An antibody Fv against a Clostridium DUF6465 family protein

The binder covers a patch of mostly β-strand surface on a DUF6465 family protein from Clostridium, where aromatic and aliphatic side chains lie among polar and charged ones. Nothing described here has been made or assayed, and all structures and binding effects are computed.

Target: MKSKICIQHDGKEVTSNQLLNMFREFWKQTGKKVKDVKNVNLYFVPSQNKCYWIASTFKGEEKGEFEV

Starting Fv: VH: QVQLVESGGGLVKPGGSLRLSCAASGFTFSDYKMTWIRQAPGQGLEWVSYINKDGDTTYYADSVKGRFTISRDNAKNSLFLQMNSLRVEDTAVYYCARVNEDQAMDVWGQGTTVTVSS VL: DIQMTQSPSSLSASVGDRVTITCRASQSVKIFLNWYQQKPGKAPKLLIYAASRLQSGVPSRFSGSGSGTDFTLTISSLQPEDFATYYCQQNYDISSLTFGQGTRLEIK

Predicted starting complex, target first:
């Protein structure tokens, strides 16, 4: 099964792939390599225009957020 | 089918030692972080210890630091808690729980009772 | 350590009531807050993670809200099987996980 998840809120739309790409760009901008991430969970909060995340790397787990 | 089963609880005098075990089945044990939580009679939940997937990062509550040691054997699907220098206030039901990628304790054992009494 | 304070400590309610339980953190835990239900003689059961995400298999009458320091668990229409003790737990600082003291929900 192929799927696409679109989130619409307050006239704004974002997809799961767009959130993943935003995470990848955020991660790279912090000087880290995307290849080091084994797993990432994203928690998009539309009312805050924020996406929180938990990332697992070879060095452990990190948390953060970025503006959507 | 996903299951955690604790064992090794019992009655012990202050200053004594116990080793708790937690047997995992129905899931890939090495994919999960693990934790111990305890609950004294009539009281709330208290986190005790945490161990990452590989066993190389551990954390302890201040109340048990230096006395308790968490460990795991991924080949045997087993989690352990070595409890030394036991005190009356360590009396509790001890639960093991797995920690998922959302950092939530999504599967718990039924608990094993530790009683520390003169 | 991050202290988690629940309110109220106990609560009496009738089947069909809307129930709210609050949890306050001593510092921001952002959205990294979980809720558990525990019935007497049983292990706790995960209800809510990441402040508002419903765990698989949990009835939709349960919901969570909040971020930062103030969080709420809501049961929209109380059922007989919901009489239990509820705990919040922060996972913002995994080196020192902490639970709230619990809220005991009783039948009126």
């Amino acid at each position: 099964m192929k799927s696409k998840i679109c989130i619409q809120h307050d006239g704004k739309e974002v997809t799961s792939n767009q959130l993943l790409n935003m995470f990848r760009e955020f991660w790279k901008q912090t000087g880290k390599k995307v290849k080091d991430v084994k797993n990432v969970n994203l928690y998009f909060v539309p009312s805050q225009n924020k996406c929180y995340w938990i990332a697992s790397t070879f060095k452990g787990e990190e948390k953060g957020e970025f503006e959507v | 089918q996903v299951q955690l089963v604790e064992s090794g609880g019992g009655l012990v005098k202050p200053g004594g030692s116990l080793r708790l075990s937690c047997a995992a089945s129905g899931f890939t044990f090495s994919d999960y972080k693990m934790t111990w939580i305890r609950q004294a009679p009539g009281q709330g939940l208290e986190w005790v210890s945490y161990i990452n997937k590989d066993g190389d990062t551990t954390y302890y509550a201040d109340s048990v630091k230096g006395r308790f040691t968490i460990s795991r054997d991924n080949a045997k699907n087993s989690l352990f808690l070595q409890m030394n220098s036991l005190r009356v206030e360590d009396t509790a039901v001890y639960y093991c729980a797995r920690v998922n990628e959302d950092q939530a304790m999504d599967v718990w054992g039924q608990g094993t009772t530790v009683t520390v009494s003169s | 350590d991050i202290q988690m304070t629940q309110s109220p400590s106990s609560l009496s309610a009738s089947v069909g009531d809307r129930v709210t339980i609050t949890c306050r953190a001593s510092q921001s835990v952002k959205i990294f807050l979980n809720w558990y239900q525990q019935k007497p003689g049983k292990a706790p059961k995960l209800l809510i993670y990441a402040a508002s995400r419903l765990q698989s298999g949990v009835p939709s009458r349960f919901s969570g809200s909040g971020s930062g320091t103030d969080f709420t668990l809501t049961i929209s229409s109380l059922q007989p099987e919901d009489f239990a003790t509820y705990y919040c737990q922060q996972n913002y600082d995994i080196s020192s996980l902490t639970f709230g003291q619990g809220t005991r929900l009783e039948i009126k």

HC and LC mark the binder's heavy and light chains, each numbered sequentially, and residues without either label belong to the target. The strands present Y43, Y52 and I54, along with N39, N41, E61, K63 and E65, while Q48 lies in a helix. Each variant is built on the best design so far, the incumbent, and compared with it.

Variant 1. The edits are HC E101K/LC F32Y. HC E101, in CDR-H3, lies against N39 and hydrogen-bonds to S56 and, through its backbone, N41. LC F32, in CDR-L1, rests on I54 and K63. The predicted hold on the target is far looser, and no reliable complex emerges. Reversing the charge might have relieved repulsion from nearby E61, but any benefit is apparently outweighed by lost polar contacts or the added hydroxyl.

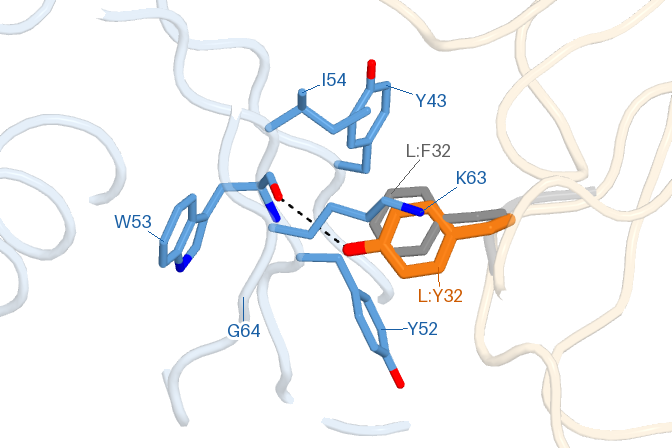
LC F32Y near target Y43, Y52, I54 and K63, with the old side chain gray, the new one orange and target residues blue. In every panel, a dashed line is a polar contact in that particular model; the description keeps to bonds found in a majority of the models.

Variant 2. In HC K33R/LC R53Y, the first edit replaces the CDR-H1 lysine that forms a salt bridge with E61, and the second a CDR-L2 arginine that grazes Y43. Carrying both, the binder is greatly impaired in predicted binding. Its placement becomes uncertain. Arginine retains the charge, so its bulkier tip or the new tyrosine may be responsible.

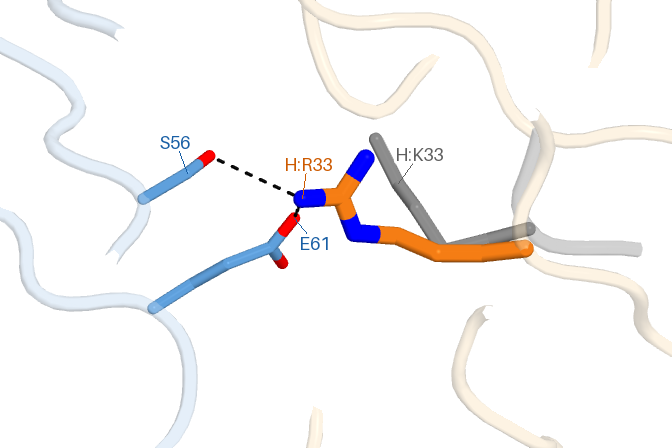
HC K33R with target S56 and E61.

Variant 3. HC D102E/LC R53S lengthens the CDR-H3 aspartate that hydrogen-bonds to N41 and Y43, and shortens the arginine beside Y43. So edited, the binder is expected to bind much less strongly, with no dependable pose. An extra methylene could carry the carboxylate past its partners, although the serine's share is unknown.

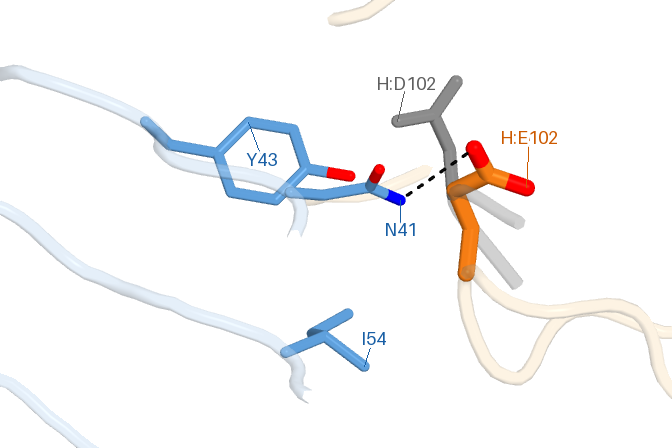
HC D102E with target N41, Y43 and I54.

Variant 4. HC Q103G removes a CDR-H3 side chain that leans on I54 and hydrogen-bonds to E61 and K63. With this single edit, the modelled interaction is severely undermined. No convincing complex remains, probably because glycine offers no amide to the charged pair and makes the loop more flexible.

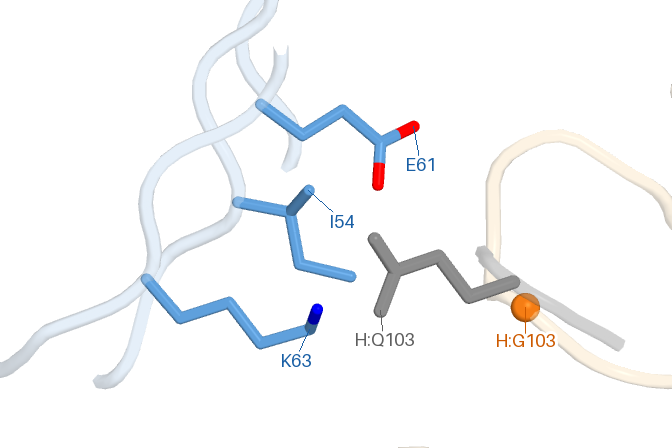
HC Q103G with target I54, E61 and K63.

Variant 5. HC D102R/HC Q103A alters neighbours that together hydrogen-bond to N41, Y43, E61 and K63. The computed hold is much looser, and the binder finds no settled position. A long cation and a methyl group seem poor substitutes for this polar network, though their effects cannot be separated.

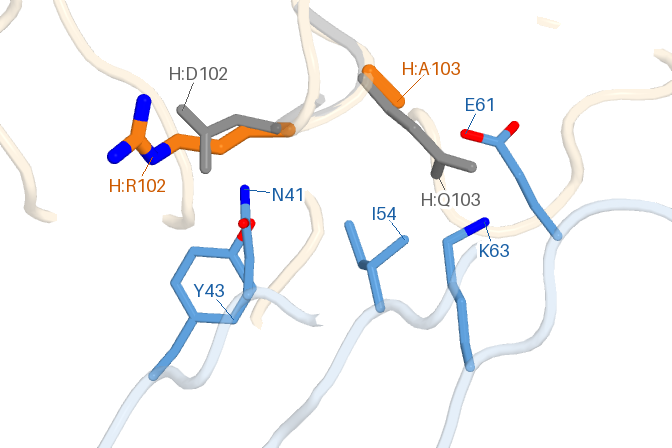
HC D102R/HC Q103A laid onto the incumbent's pose, with target N41, Y43, I54, E61 and K63.

Variant 6. HC E101H/LC F32Q changes the glutamate beside N39, N41 and S56 and the ring over I54 and K63. Relative to the incumbent, predicted binding is heavily impaired. There is no trustworthy pose to inspect, but glutamine would plausibly cover I54 less well than a flat, nonpolar ring, and histidine may also fit poorly.

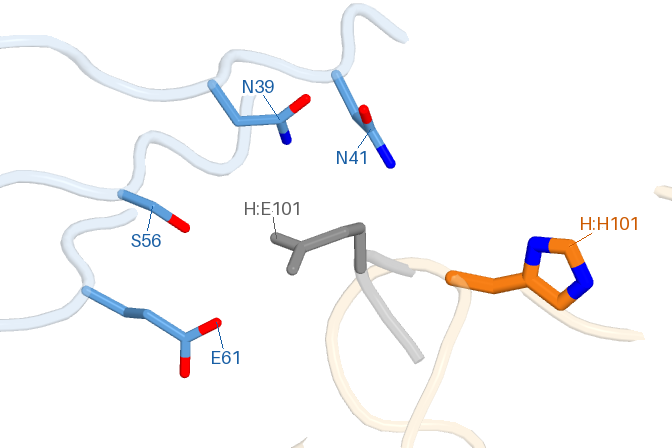
HC E101H laid onto the incumbent's pose, with target N39, N41, S56 and E61.

Variant 7. HC Q103F puts a ring in place of the glutamine touching I54, E61 and K63. This binder is predicted to bind far less strongly and cannot be placed with assurance. Phenylalanine might suit I54, but it cannot hydrogen-bond to the charged pair. Taken with glycine, it suggests that the position needs polarity more than bulk.

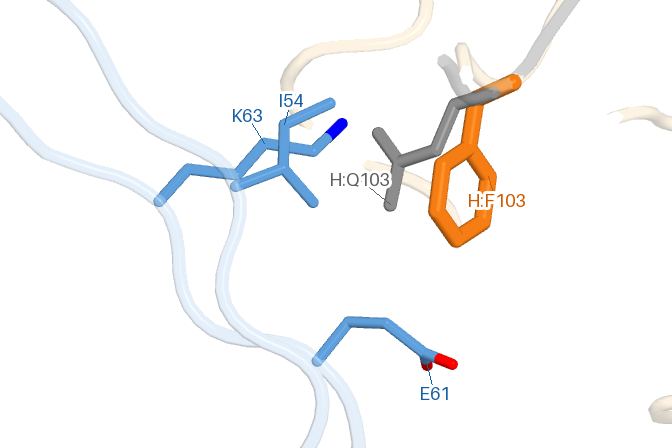
HC Q103F with target I54, E61 and K63.

Variant 8. HC K33S/HC Q103G replaces two partners of E61, one forming a salt bridge and the other a hydrogen bond. The computed interaction is badly undermined, leaving no credible pose. Since the glycine does this alone, little can be learned about the serine.

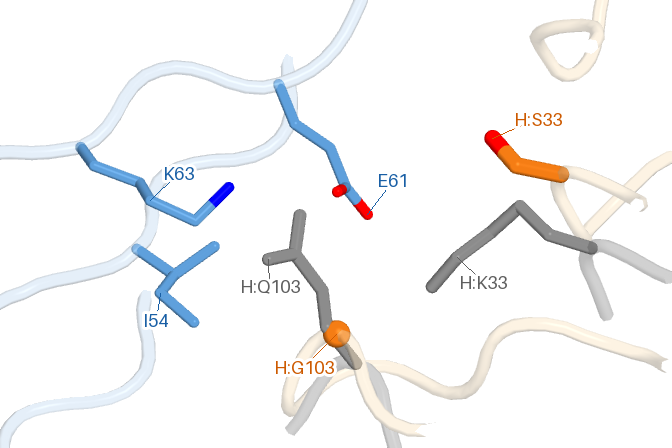
HC K33S/HC Q103G with target I54, E61 and K63.

Variant 9. LC F32D/LC R53N exchanges the ring on I54 and K63 for an acid, and the arginine skimming Y43 for an amide. The predicted grip is far looser, and the arrangement is unresolved. Aspartate could attract K63, but burying it against I54 is probably costly. The asparagine's effect is not isolated.

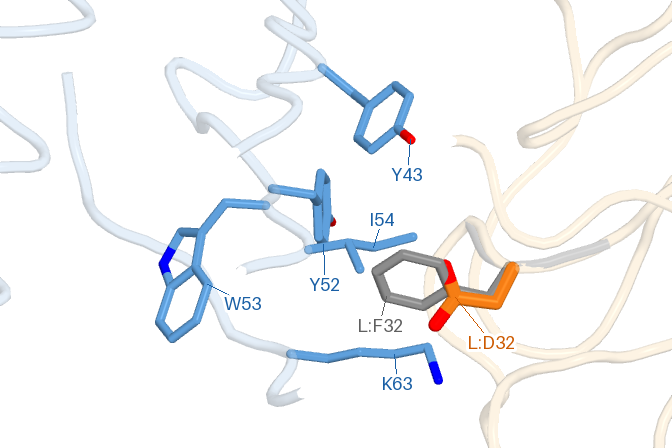
LC F32D laid onto the incumbent's pose, with target Y43, Y52, I54 and K63.

Variant 10. LC F32W/LC N91P enlarges that same ring and replaces the CDR-L3 residue whose backbone hydrogen-bonds to K63. The binder carrying them is impaired in modelled binding. Tryptophan reaches Y43 and Y52 as well as I54 and K63, but proline only brushes K63, and HC E101 loses its bond to S56. Proline's constrained backbone may cost more than the wider ring gains.

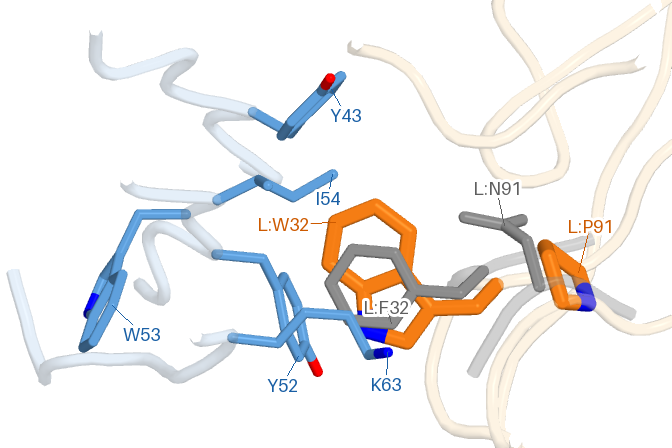
LC F32W/LC N91P with target Y43, Y52, I54 and K63.

Variant 11. HC Y50F/LC I31F takes the hydroxyl from a CDR-H2 tyrosine that hydrogen-bonds to E61, and enlarges the CDR-L1 isoleucine lying on Y43 and Y52. The edited binder is expected to bind much less strongly. No firm pose is found, and either the missing bond or crowding of the target's tyrosines could explain it.

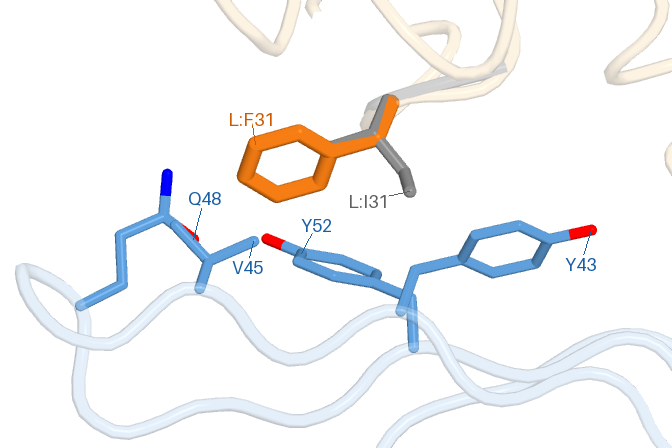
LC I31F laid onto the incumbent's pose, with target Y43, V45, Q48 and Y52.

Variant 12. The edits are LC K30Q/LC A50V. The CDR-L1 lysine lies against Y52 and forms a salt bridge with E65, while the CDR-L2 alanine touches Y43. The predicted interaction is reinforced, and this variant becomes the incumbent. Glutamine gives up the salt bridge and settles on Y52 and G64, and valine stays on Y43. LC F32 now reaches Y43, and LC Y92 rests against K63. HC K33 no longer packs against E61, and HC E101 loses both its S56 bond and its close approach to E61. Snugger packing around the tyrosines may explain the gain, which belongs to the pair.

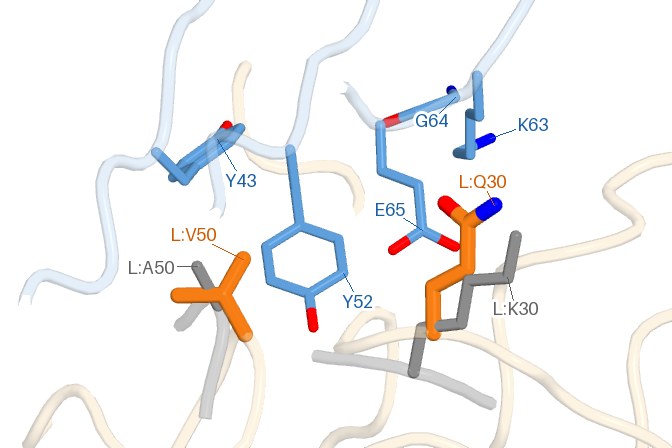
LC K30Q/LC A50V with target Y43, Y52, K63, G64 and E65.

Variant 13. LC V50L/LC Y92Q extends the valine on Y43 and replaces the CDR-L3 ring lying along K63. The computed hold is looser. Leucine still meets Y43, but HC D102 and LC F32 stop packing against it, and glutamine hardly reaches K63. Leucine may push its neighbours away, while glutamine probably covers the lysine's hydrocarbon stem poorly.

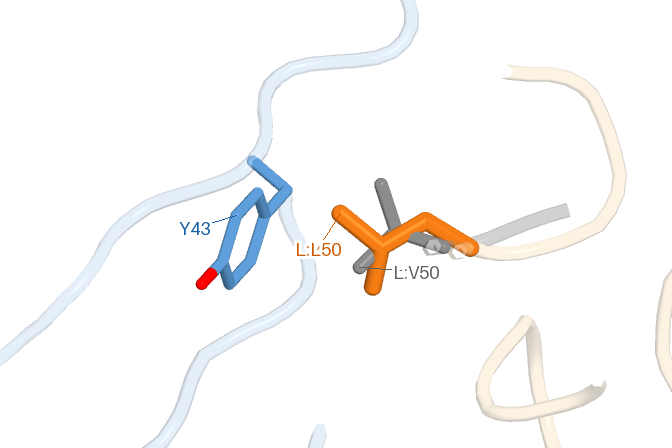
LC V50L with target Y43.

Variant 14. LC Q30N/LC V50A shortens the side chain on Y52 and G64 and the one on Y43. Compared with the incumbent, the binder is greatly impaired in predicted binding and has no reliable pose. The starting design accommodates this alanine, so suspicion falls on asparagine's shorter reach or on the combination.

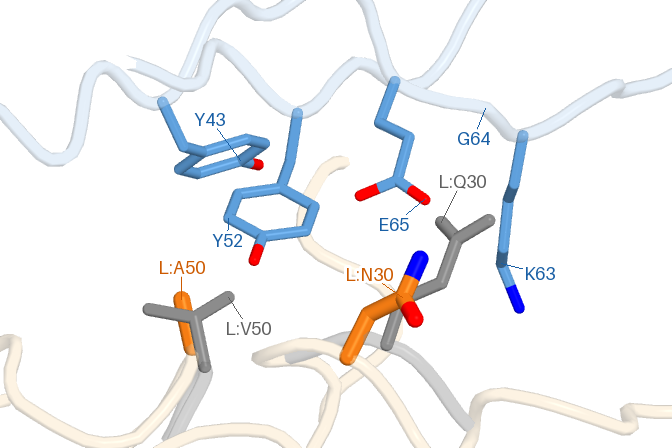
LC Q30N/LC V50A with target Y43, Y52, K63, G64 and E65.

Variant 15. LC I31V/LC N91G trims the residue on Y43 and Y52 and strips the side chain from the one whose backbone binds K63. This variant is expected to bind far less strongly, and its placement is doubtful. Valine may leave a gap, and glycine may let the loop stray from K63.

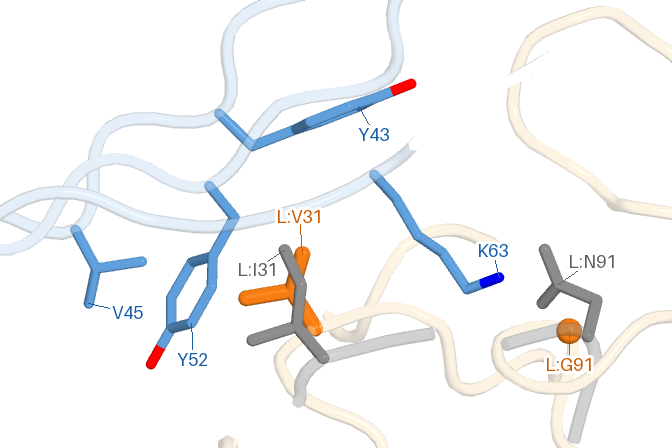
LC I31V/LC N91G with target Y43, V45, Y52 and K63.

Variant 16. HC Q103N/LC N91D shortens the amide touching I54, E61 and K63, and puts a charge on the residue bound to K63 through its backbone. The modelled interaction is reinforced, and both edits pass into the incumbent. Aspartate keeps the backbone bond and adds a salt bridge to K63. Asparagine retains the E61 bond but loses I54 and K63. The new charge pair is a likely source of the gain, although neither edit is tried alone.

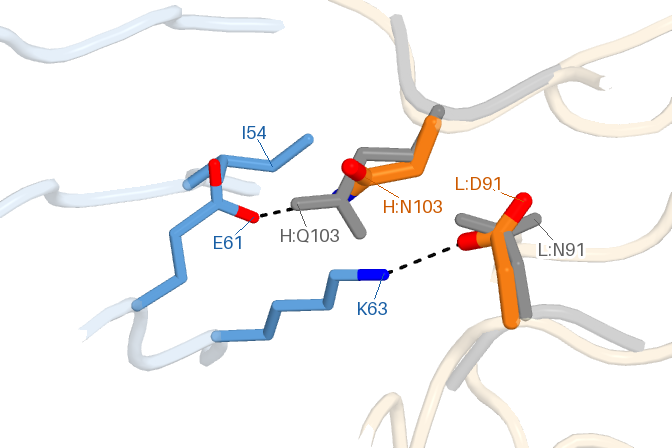
HC Q103N/LC N91D with target I54, E61 and K63.

Variant 17. LC R53L replaces an arginine that now has no persistent contact with the target. The predicted hold is tighter, and the edit is kept. Leucine makes no lasting contact either, but HC N103 gains a hydrogen bond to K63. The effect appears indirect, and the contacts do not reveal its cause.

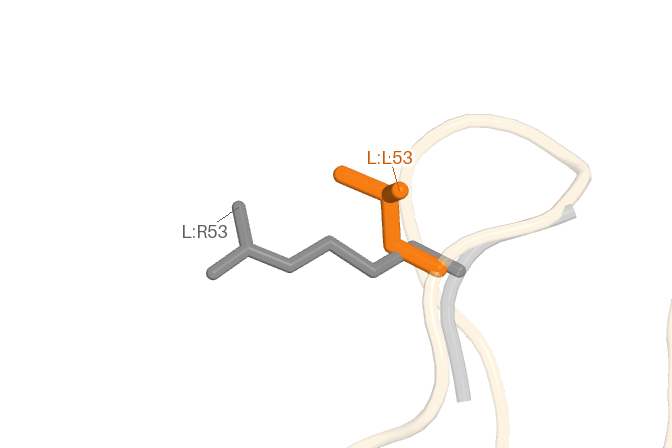
LC R53L, with no target residue near enough to draw.

Variant 18. LC I31L/LC Y92T moves the branch point of the residue on Y43 and Y52 and shrinks the one along K63. Carrying these, the binder is impaired in predicted binding. Leucine keeps Y52 but trades Y43 for V45, and threonine scarcely touches K63. LC L53 now meets Y43, while HC E101 comes near the like charge of E61. That repulsion and the thinner cover on K63 may both contribute.

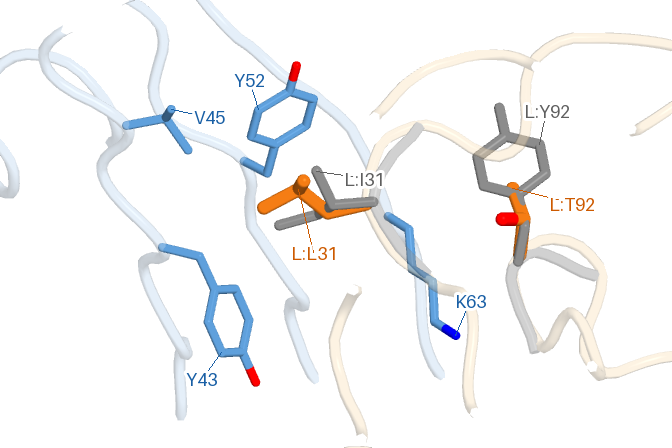
LC I31L/LC Y92T with target Y43, V45, Y52 and K63.

The best design overall is variant 17, which carries HC Q103N and LC K30Q/A50V/R53L/N91D. It is predicted to bind far better than the starting Fv, with a well-defined interface.

Final Fv: VH: QVQLVESGGGLVKPGGSLRLSCAASGFTFSDYKMTWIRQAPGQGLEWVSYINKDGDTTYYADSVKGRFTISRDNAKNSLFLQMNSLRVEDTAVYYCARVNEDNAMDVWGQGTTVTVSS VL: DIQMTQSPSSLSASVGDRVTITCRASQSVQIFLNWYQQKPGKAPKLLIYVASLLQSGVPSRFSGSGSGTDFTLTISSLQPEDFATYYCQQDYDISSLTFGQGTRLEIK

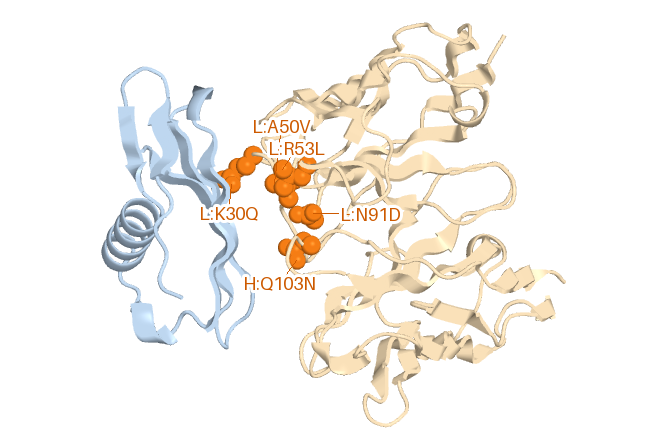
The final complex, with the target pale blue, the binder pale orange and side chains that differ from the start as orange spheres.

The predictions favor closely fitted cover over Y43, Y52 and I54, with isoleucine at LC 31, phenylalanine at LC 32 and valine at LC 50, joined by glutamine at LC 30. They also favor engaging K63 along its length, with an acid at LC 91, an aromatic ring at LC 92 and an amide at HC 103. That amide shares E61 with the lysine at HC 33, and LC I94 lies against the same glutamate. HC D102 hydrogen-bonds to Y43, the HC E101 backbone to N41, and framework LC S67 to Q48. At the margin, leucine is preferred to arginine at LC 53, and a salt bridge to E65 appears dispensable.

The clearest things to avoid are glycine and phenylalanine at HC 103. Paired edits also caution, less decisively, against polar residues at LC 32, proline or glycine at LC 91, smaller side chains at LC 92, reshaping LC 31, and replacing HC K33 or the two CDR-H3 acids.